The target was an ABC transporter from Prevotellaceae, possibly a single domain of it.

Target sequence: MLELNDVVVEGASKTVSMMAKEGEVTCLTGDSREVRSHLLLAMLGLSPVRSGFISIDGEPLNRQTVKTLRRMMAYVPEELVADGEVTVYEPPTVQEVFEWKENRDAAISNGLLEEEIRRTMAPRKKAQLLAVAVLRKRPILLVDQPHVLSADYLRQQARDGHIVIVSSDDEEILRVSDNVIEL

Starting minibinder: PLTYKEELDERAREAFRRLMELKKRYEEESGDEDDEDSGIYVDEDDEDDPDFMFRLALIGIRI

Computed backbone of the complex, before any changes:
């Protein structure tokens, strides 16, 4: 079980409290896409938390626990590098990612072909296909604004016993969600 | 010239450096507050974790 207790993240004007359970899909929705992205990254210990706390199976997320807790989480970003990012580094290409055998093996395990990803022309879909292809299976699945992962996919991940947290305004995803948290 | 592996590793180290700078900035803006409250839980030991660094190379850092 993943819990947020009175959490305020970067850009947020109000607190968020929620409980995401195994077997359920929890959807973060509303007009603050950036805040939802910050919330997901905060669960990984990668974005500022101004107040409140996060816990996973009764273990508080902090400096001492984050390395263990982060291994329980898989994260699918909306893009590999967000628009408006001030860093100078570029996202990896499909070729660069699949130079590594472990990534090719993961893609086979996830049912994705390198050629299919290369042929995908829509940039956000291509980025998400690449992230999903190399995804290692973990008990907690965090998904930011899915473009290629369907509502049925998310529901099936929950039915497999995972905690599923998705940031989305898509009506089909809202329909399959057991909990909807409006920001 | 760098290989593809070395290029990916460089992207991971740049993402890591930026994340450490963001953590430092938030801790400085908070003044005397404990840095455990920043919500950014990375340290120099994480740079030696290949699984973490690989994930960081794929995620990019959203500020």
């Amino acid at each position: 079980m993943l819990e947020l207790n009175d959490v305020v993240v970067e850009g947020a004007s109000k607190t968020v409290s929620m409980m995401a359970k195994e077997g359920e899909v929890t959807c973060l929705t509303g007009d603050s896409r950036e805040v939802r992205s910050h919330l997901l990254l905060a669960m990984l210990g990668l974005s500022p938390v101004r107040s409140g706390f996060i816990s996973i199976d009764g273990e508080p997320l902090n400096r001492q626990t984050v390395k263990t807790l982060r291994r329980m989480m898989a994260y699918v970003p909306e893009e590999l590098v967000a628009d408006g990012e001030v860093t100078v580094y570029e996202p990896p290409t499909v070729q660069e990612v699949f130079e590594w055998k472990e990534n090719r093996d993961a893609a086979i395990s996830n049912g994705l072909l390198e050629e299919e990803i290369r042929r995908t022309m829509a940039p956000r879909k291509k980025a998400q296909l690449l992230a999903v292809a190399v995804l290692r299976k973990r008990p907690i699945l965090l998904v930011d604004q899915p473009h290629v992962l369907s509502a049925d996919y998310l529901r099936q991940q929950a039915r497999d016993g995972h905690i599923v947290i998705v940031s989305s305004d898509d009506e089909e995803i809202l329909r399959v969600s057991d909990n909807v948290i409006e920001l | 010239p760098l290989t593809y592996k070395e290029e990916l590793d460089e992207r991971a180290r740049e993402a890591f450096r930026r994340l450490m700078e963001l953590k430092k900035r938030y801790e400085e803006e908070s003044g005397d507050e404990d840095d455990e409250d920043s919500g950014i839980y990375v340290d120099e030991d994480d740079e030696d974790d290949p699984d973490f660094m690989f994930r960081l190379a794929l995620i990019g850092i959203r500020i």

All structures here are predictions, and every binding outcome was computed from them rather than measured.

## Trial 1: R18->Y

Binder R18 rested against target V86. Its replacement was predicted to be neutral, so the starting design remained the baseline. Y18 found no lasting partner, and binder E27 lost its salt bridge to target R63, suggesting that neither contact mattered much.

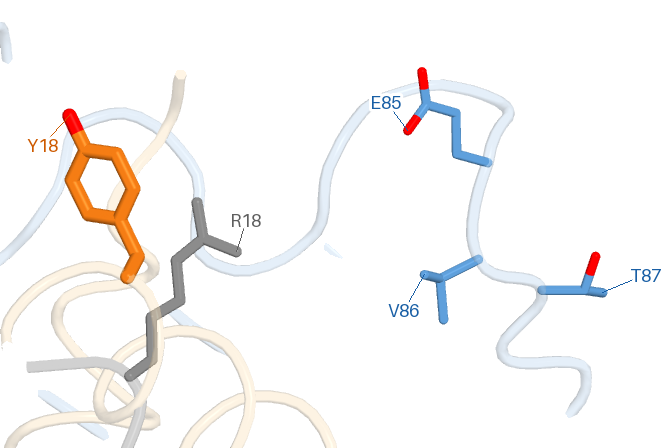
R18->Y near target E85, V86 and T87, with the old side chain gray, the new one orange and target residues blue. Dashes in these pictures mark polar contacts in a single prediction; some don't hold up in repeat predictions, and the text doesn't count them.

## Trial 2: F54->E + R62->A

Binder F54 lay against target N103, and binder R62 against target A82. The modelled interaction stayed about as strong, and the baseline was kept. In a shifted pose, E54 paired with target R136 while A62 made no stable contact. The new salt bridge may have offset the lost packing.

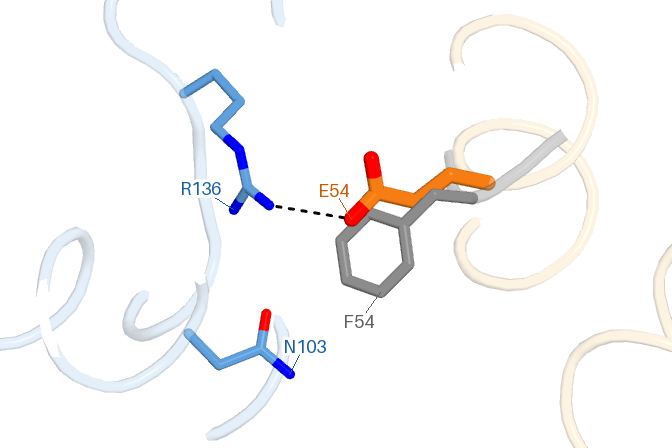
F54->E with target N103 and R136.

## Trial 3: E7->L + L22->I

In the binder's first helix, E7 sat near the like-charged target E96, and L22 only grazed target P48. The pair was computed to be highly favorable and became the baseline. L7 packed against target Y89 and I22 against P48, while binder K5 gained a salt bridge to target E102. Relieved repulsion and better nonpolar packing probably helped, though neither mutation was tested alone.

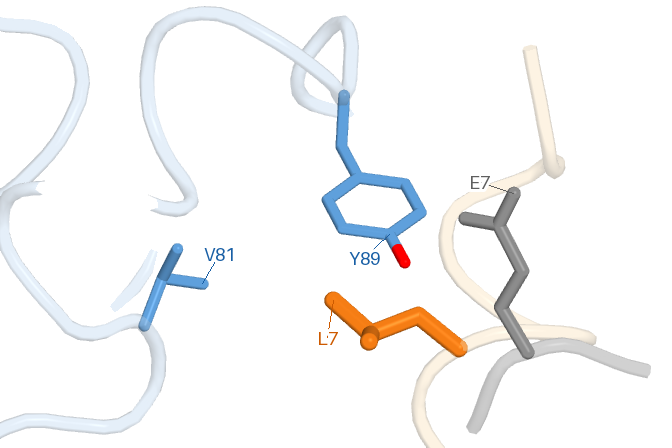
E7->L with target V81 and Y89, the old binder superimposed on the new pose.

## Trial 4: L2->M + I59->V

Binder L2 touched target Y89, and I59, in the binder's third helix, touched target L41 and Y75. The variant was superior by the score, and both mutations were carried forward. M2 and V59 kept the same partners, and binder R62 reached target S37. The contacts offered no clear explanation for the gain.

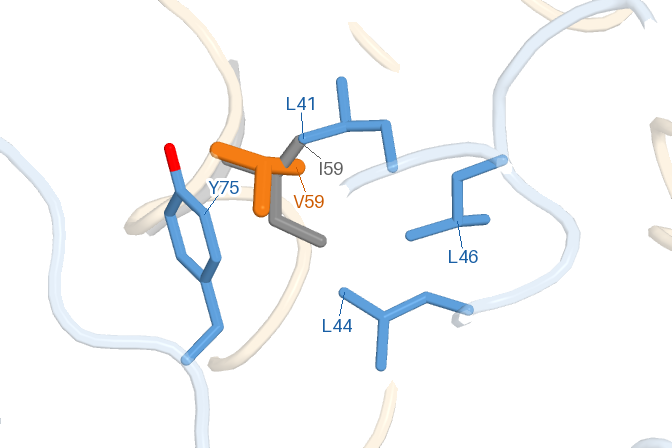
I59->V among target L41, L44, L46 and Y75.

## Trial 5: Y26->F

Binder Y26 brushed target V49 and R50. Removing its hydroxyl was predicted to be neutral, leaving the baseline unchanged. F26 settled against target P48, so an aromatic ring alone seemed sufficient here.

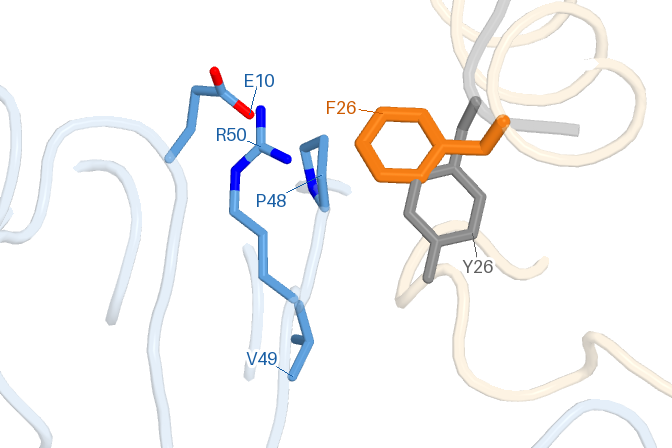
Y26->F beside target E10, P48, V49 and R50.

## Trial 6: S38->N + L58->S

Binder loop residue S38 shared a backbone hydrogen bond with target V49, and binder L58 leaned on target P77. The modelled interaction became much weaker, and the pair was dropped. Both contacts survived, but binder K5 lost its salt bridge and binder R11 its hydrogen bond to target L80. Small, polar serine may have suited the nonpolar patch around P77 poorly, although N38 could share the blame.

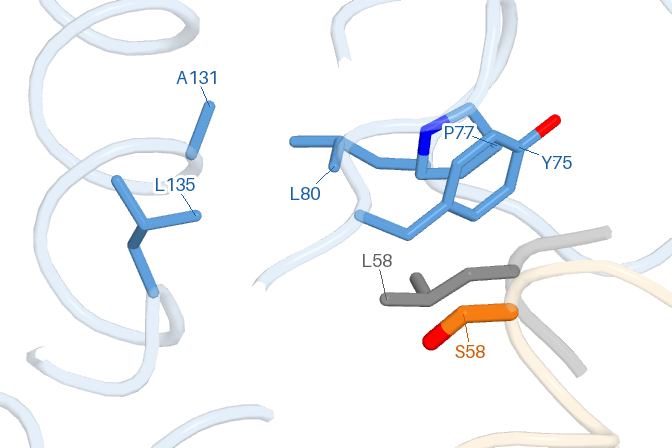
L58->S amid target Y75, P77, L80, A131 and L135.

## Trial 7: V42->A + D46->N

Binder V42 made glancing contact with target G45 and L46, while binder D46 formed a salt bridge with target K67. These mutations were predicted to be strongly deleterious and were discarded. Neither new residue held a contact, and binder D43 also lost its bridge to K67. Losing both charge pairs with that lysine was a plausible cause.

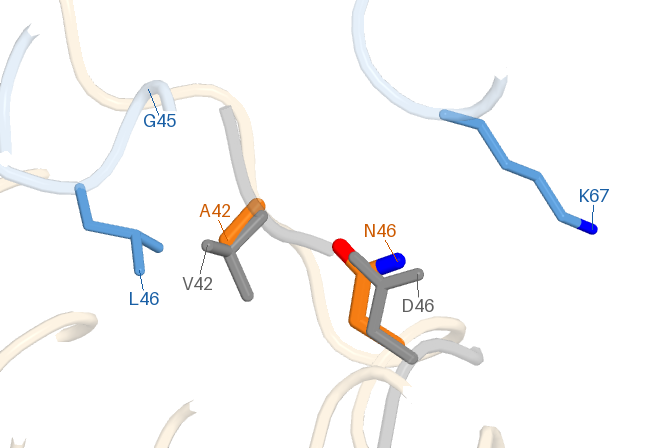
V42->A + D46->N with target G45, L46 and K67.

## Trial 8: K5->L + G39->A

Binder K5 lay along target W100 and paired with E102, while binder G39 skimmed the target loop from G45 to V49. By the score, the variant was far inferior, so the baseline stood. L5 touched target E96 and W100 but could form no salt bridge. A39 pressed against target P48 and V49, and the backbone bond between binder S38 and target V49 disappeared. The added methyl may have crowded the two loops.

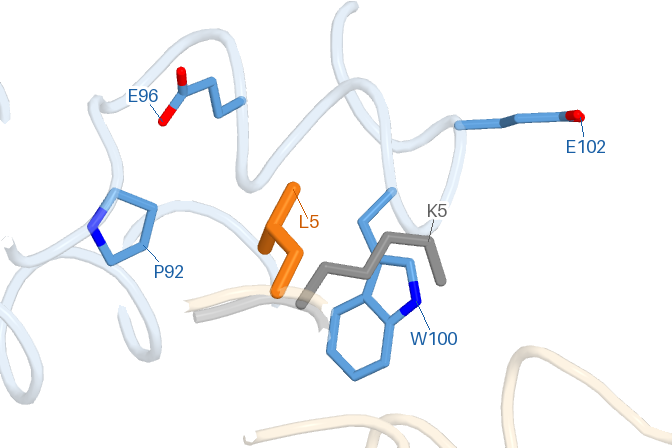
K5->L with target P92, E96, W100 and E102.

## Trial 9: R11->G + L19->A

Binder R11 bonded to the backbone of target L80 and formed a salt bridge with E85, while binder L19 covered target L46. The combination was computed to be very unfavorable and was not kept. Neither shortened residue maintained a target contact. Two anchors were gone at once, and glycine may also have destabilized the first helix.

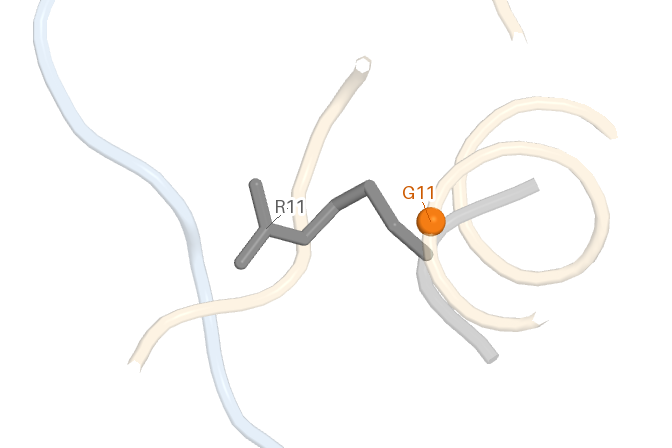
R11->G with the old binder superimposed on the new pose and no target residue close enough to draw.

## Trial 10: L7->M + L19->F

Binder L7 contacted target V81 and Y89, and binder L19 contacted target L46. The modelled interaction weakened sharply, and both leucines stayed. M7 retained only Y89. F19 still reached L46, but binder F52 no longer did. Both replacements were hydrophobic, so shape probably mattered at one or both positions.

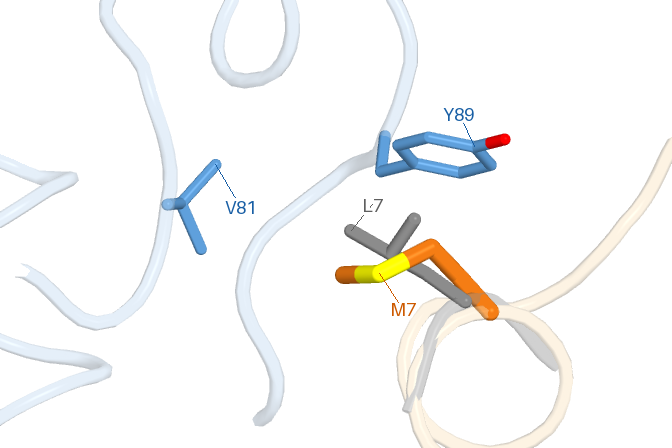
L7->M against target V81 and Y89.

## Trial 11: P50->L

P50, in the binder's third helix, scarcely reached target E102. Leucine there was inferior by the score and was set aside. L50 gained no stable partner, the salt bridges of binder K5 and D43 broke, and binder F54 left target V134. Proline's rigidity may have helped position the helix.

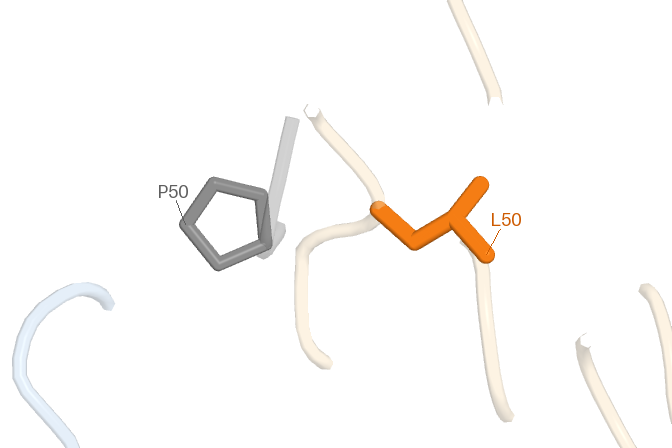
P50->L with the old binder overlaid on the new pose and no target residue within drawing range.

## Trial 12: L56->A

Binder L56 nestled against target L46. Shortening it was predicted to be deleterious, and the baseline held. A56 lost that contact, and the distant binder Y4 also changed partners. This single mutation suggested that target L46 needed a sizeable nonpolar neighbor here.

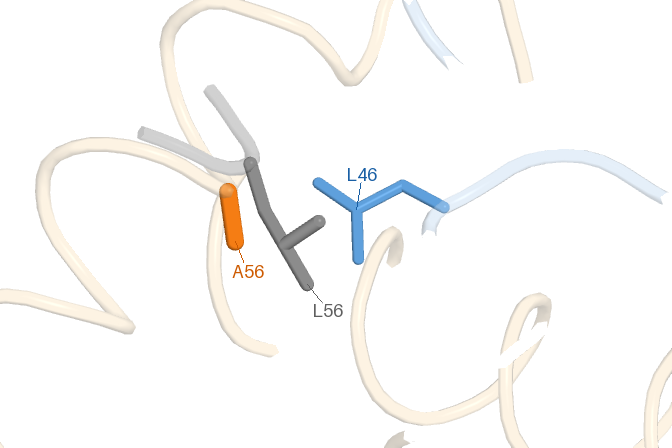
L56->A beside target L46.

## Trial 13: Y4->D + F54->T

Binder Y4 spread across target V81 and Y89 through P92, and binder F54 met target W100 and V134. The variant was computed to be highly unfavorable and was rejected. No reliable pose emerged, so its contacts could not be read. Losing two aromatic surfaces was a likely cause. An earlier design had tolerated F54->E within a pair, which pointed tentatively to Y4.

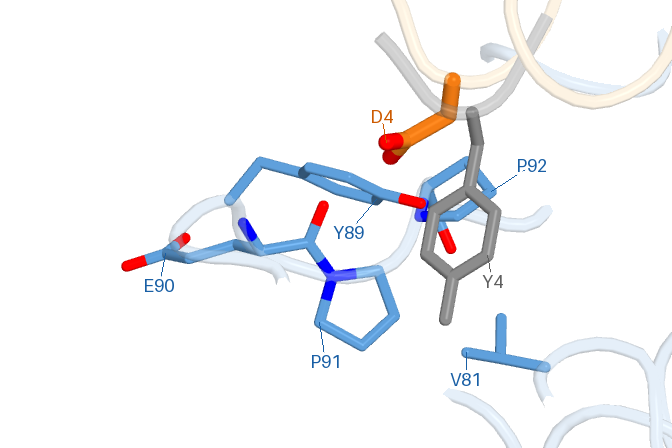
Y4->D near target V81, Y89, E90, P91 and P92, with the variant placed on the earlier design's pose.

## Trial 14: R55->L

Binder R55 hydrogen-bonded to the backbones of target R70 and M73 and packed against R70, but sat close to the positive target R138. With leucine, the modelled interaction grew stronger, and this became the baseline. L55 packed against target L44 and L46. Nonpolar contact and relief from charge repulsion apparently outweighed the lost hydrogen bonds.

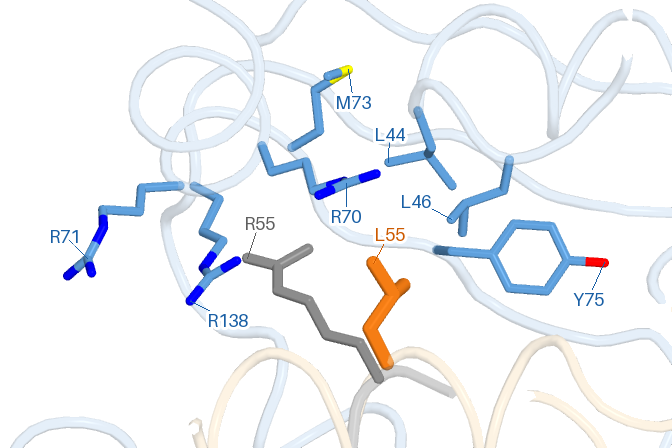
R55->L among target L44, L46, R70, M73 and R138.

## Trial 15: I63->K

The binder's terminal I63 lightly touched target L41. Lysine was computed to be unfavorable and was not adopted. K63 had no consistent partner, and binder R11 and R62 lost their salt bridges to target E85 and E78. The added charge may have disturbed those pairings.

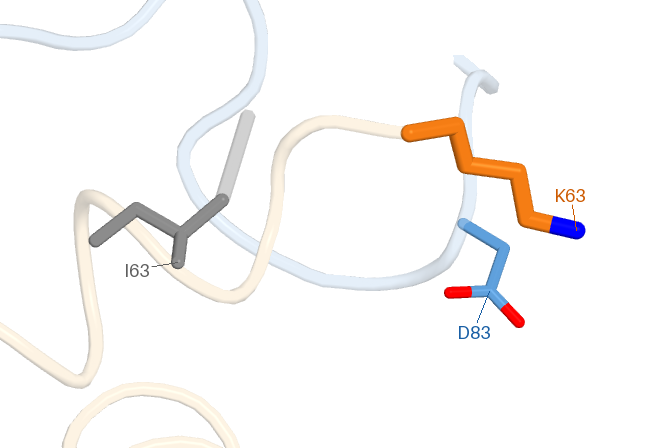
I63->K near target D83, with the old binder overlaid on the new pose.

## What the predictions favor

The best design came from trial 14 and carried L2->M + E7->L + L22->I + R55->L + I59->V. It was far superior to the start by the score, with a confidently predicted interface.

Final sequence: PMTYKELLDERAREAFRRLMEIKKRYEEESGDEDDEDSGIYVDEDDEDDPDFMFLLALVGIRI

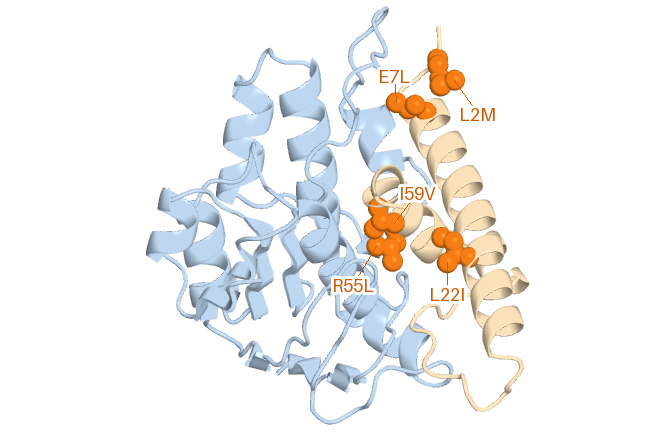
The final complex, with the target pale blue, the binder pale orange and side chains that differ from the start as orange spheres.

The predictions favored surrounding target L46 with binder L19, F52, L55 and L56, with nonpolar L58 and V59 extending the patch to target P77, Y75 and L41. They also favored an aromatic at binder position 4 and leucine at 7, both against target V81, while binder K5, L8 and F54 covered target W100.

Polar contacts framed this packing. Binder R11 engaged target L80 and E85, the acidic binder D43 and D46 met target K67, and binder R62 paired with target E78 and D144. The binder loop made backbone bonds through S38 and Y41, and appeared best left with glycine at 39, followed in the third helix by proline at 50.

The predictions argued against placing like charges near target E96 or R138, shrinking the main hydrophobic anchors, or putting lysine at binder position 63. Lessons drawn from paired mutations remained the least certain.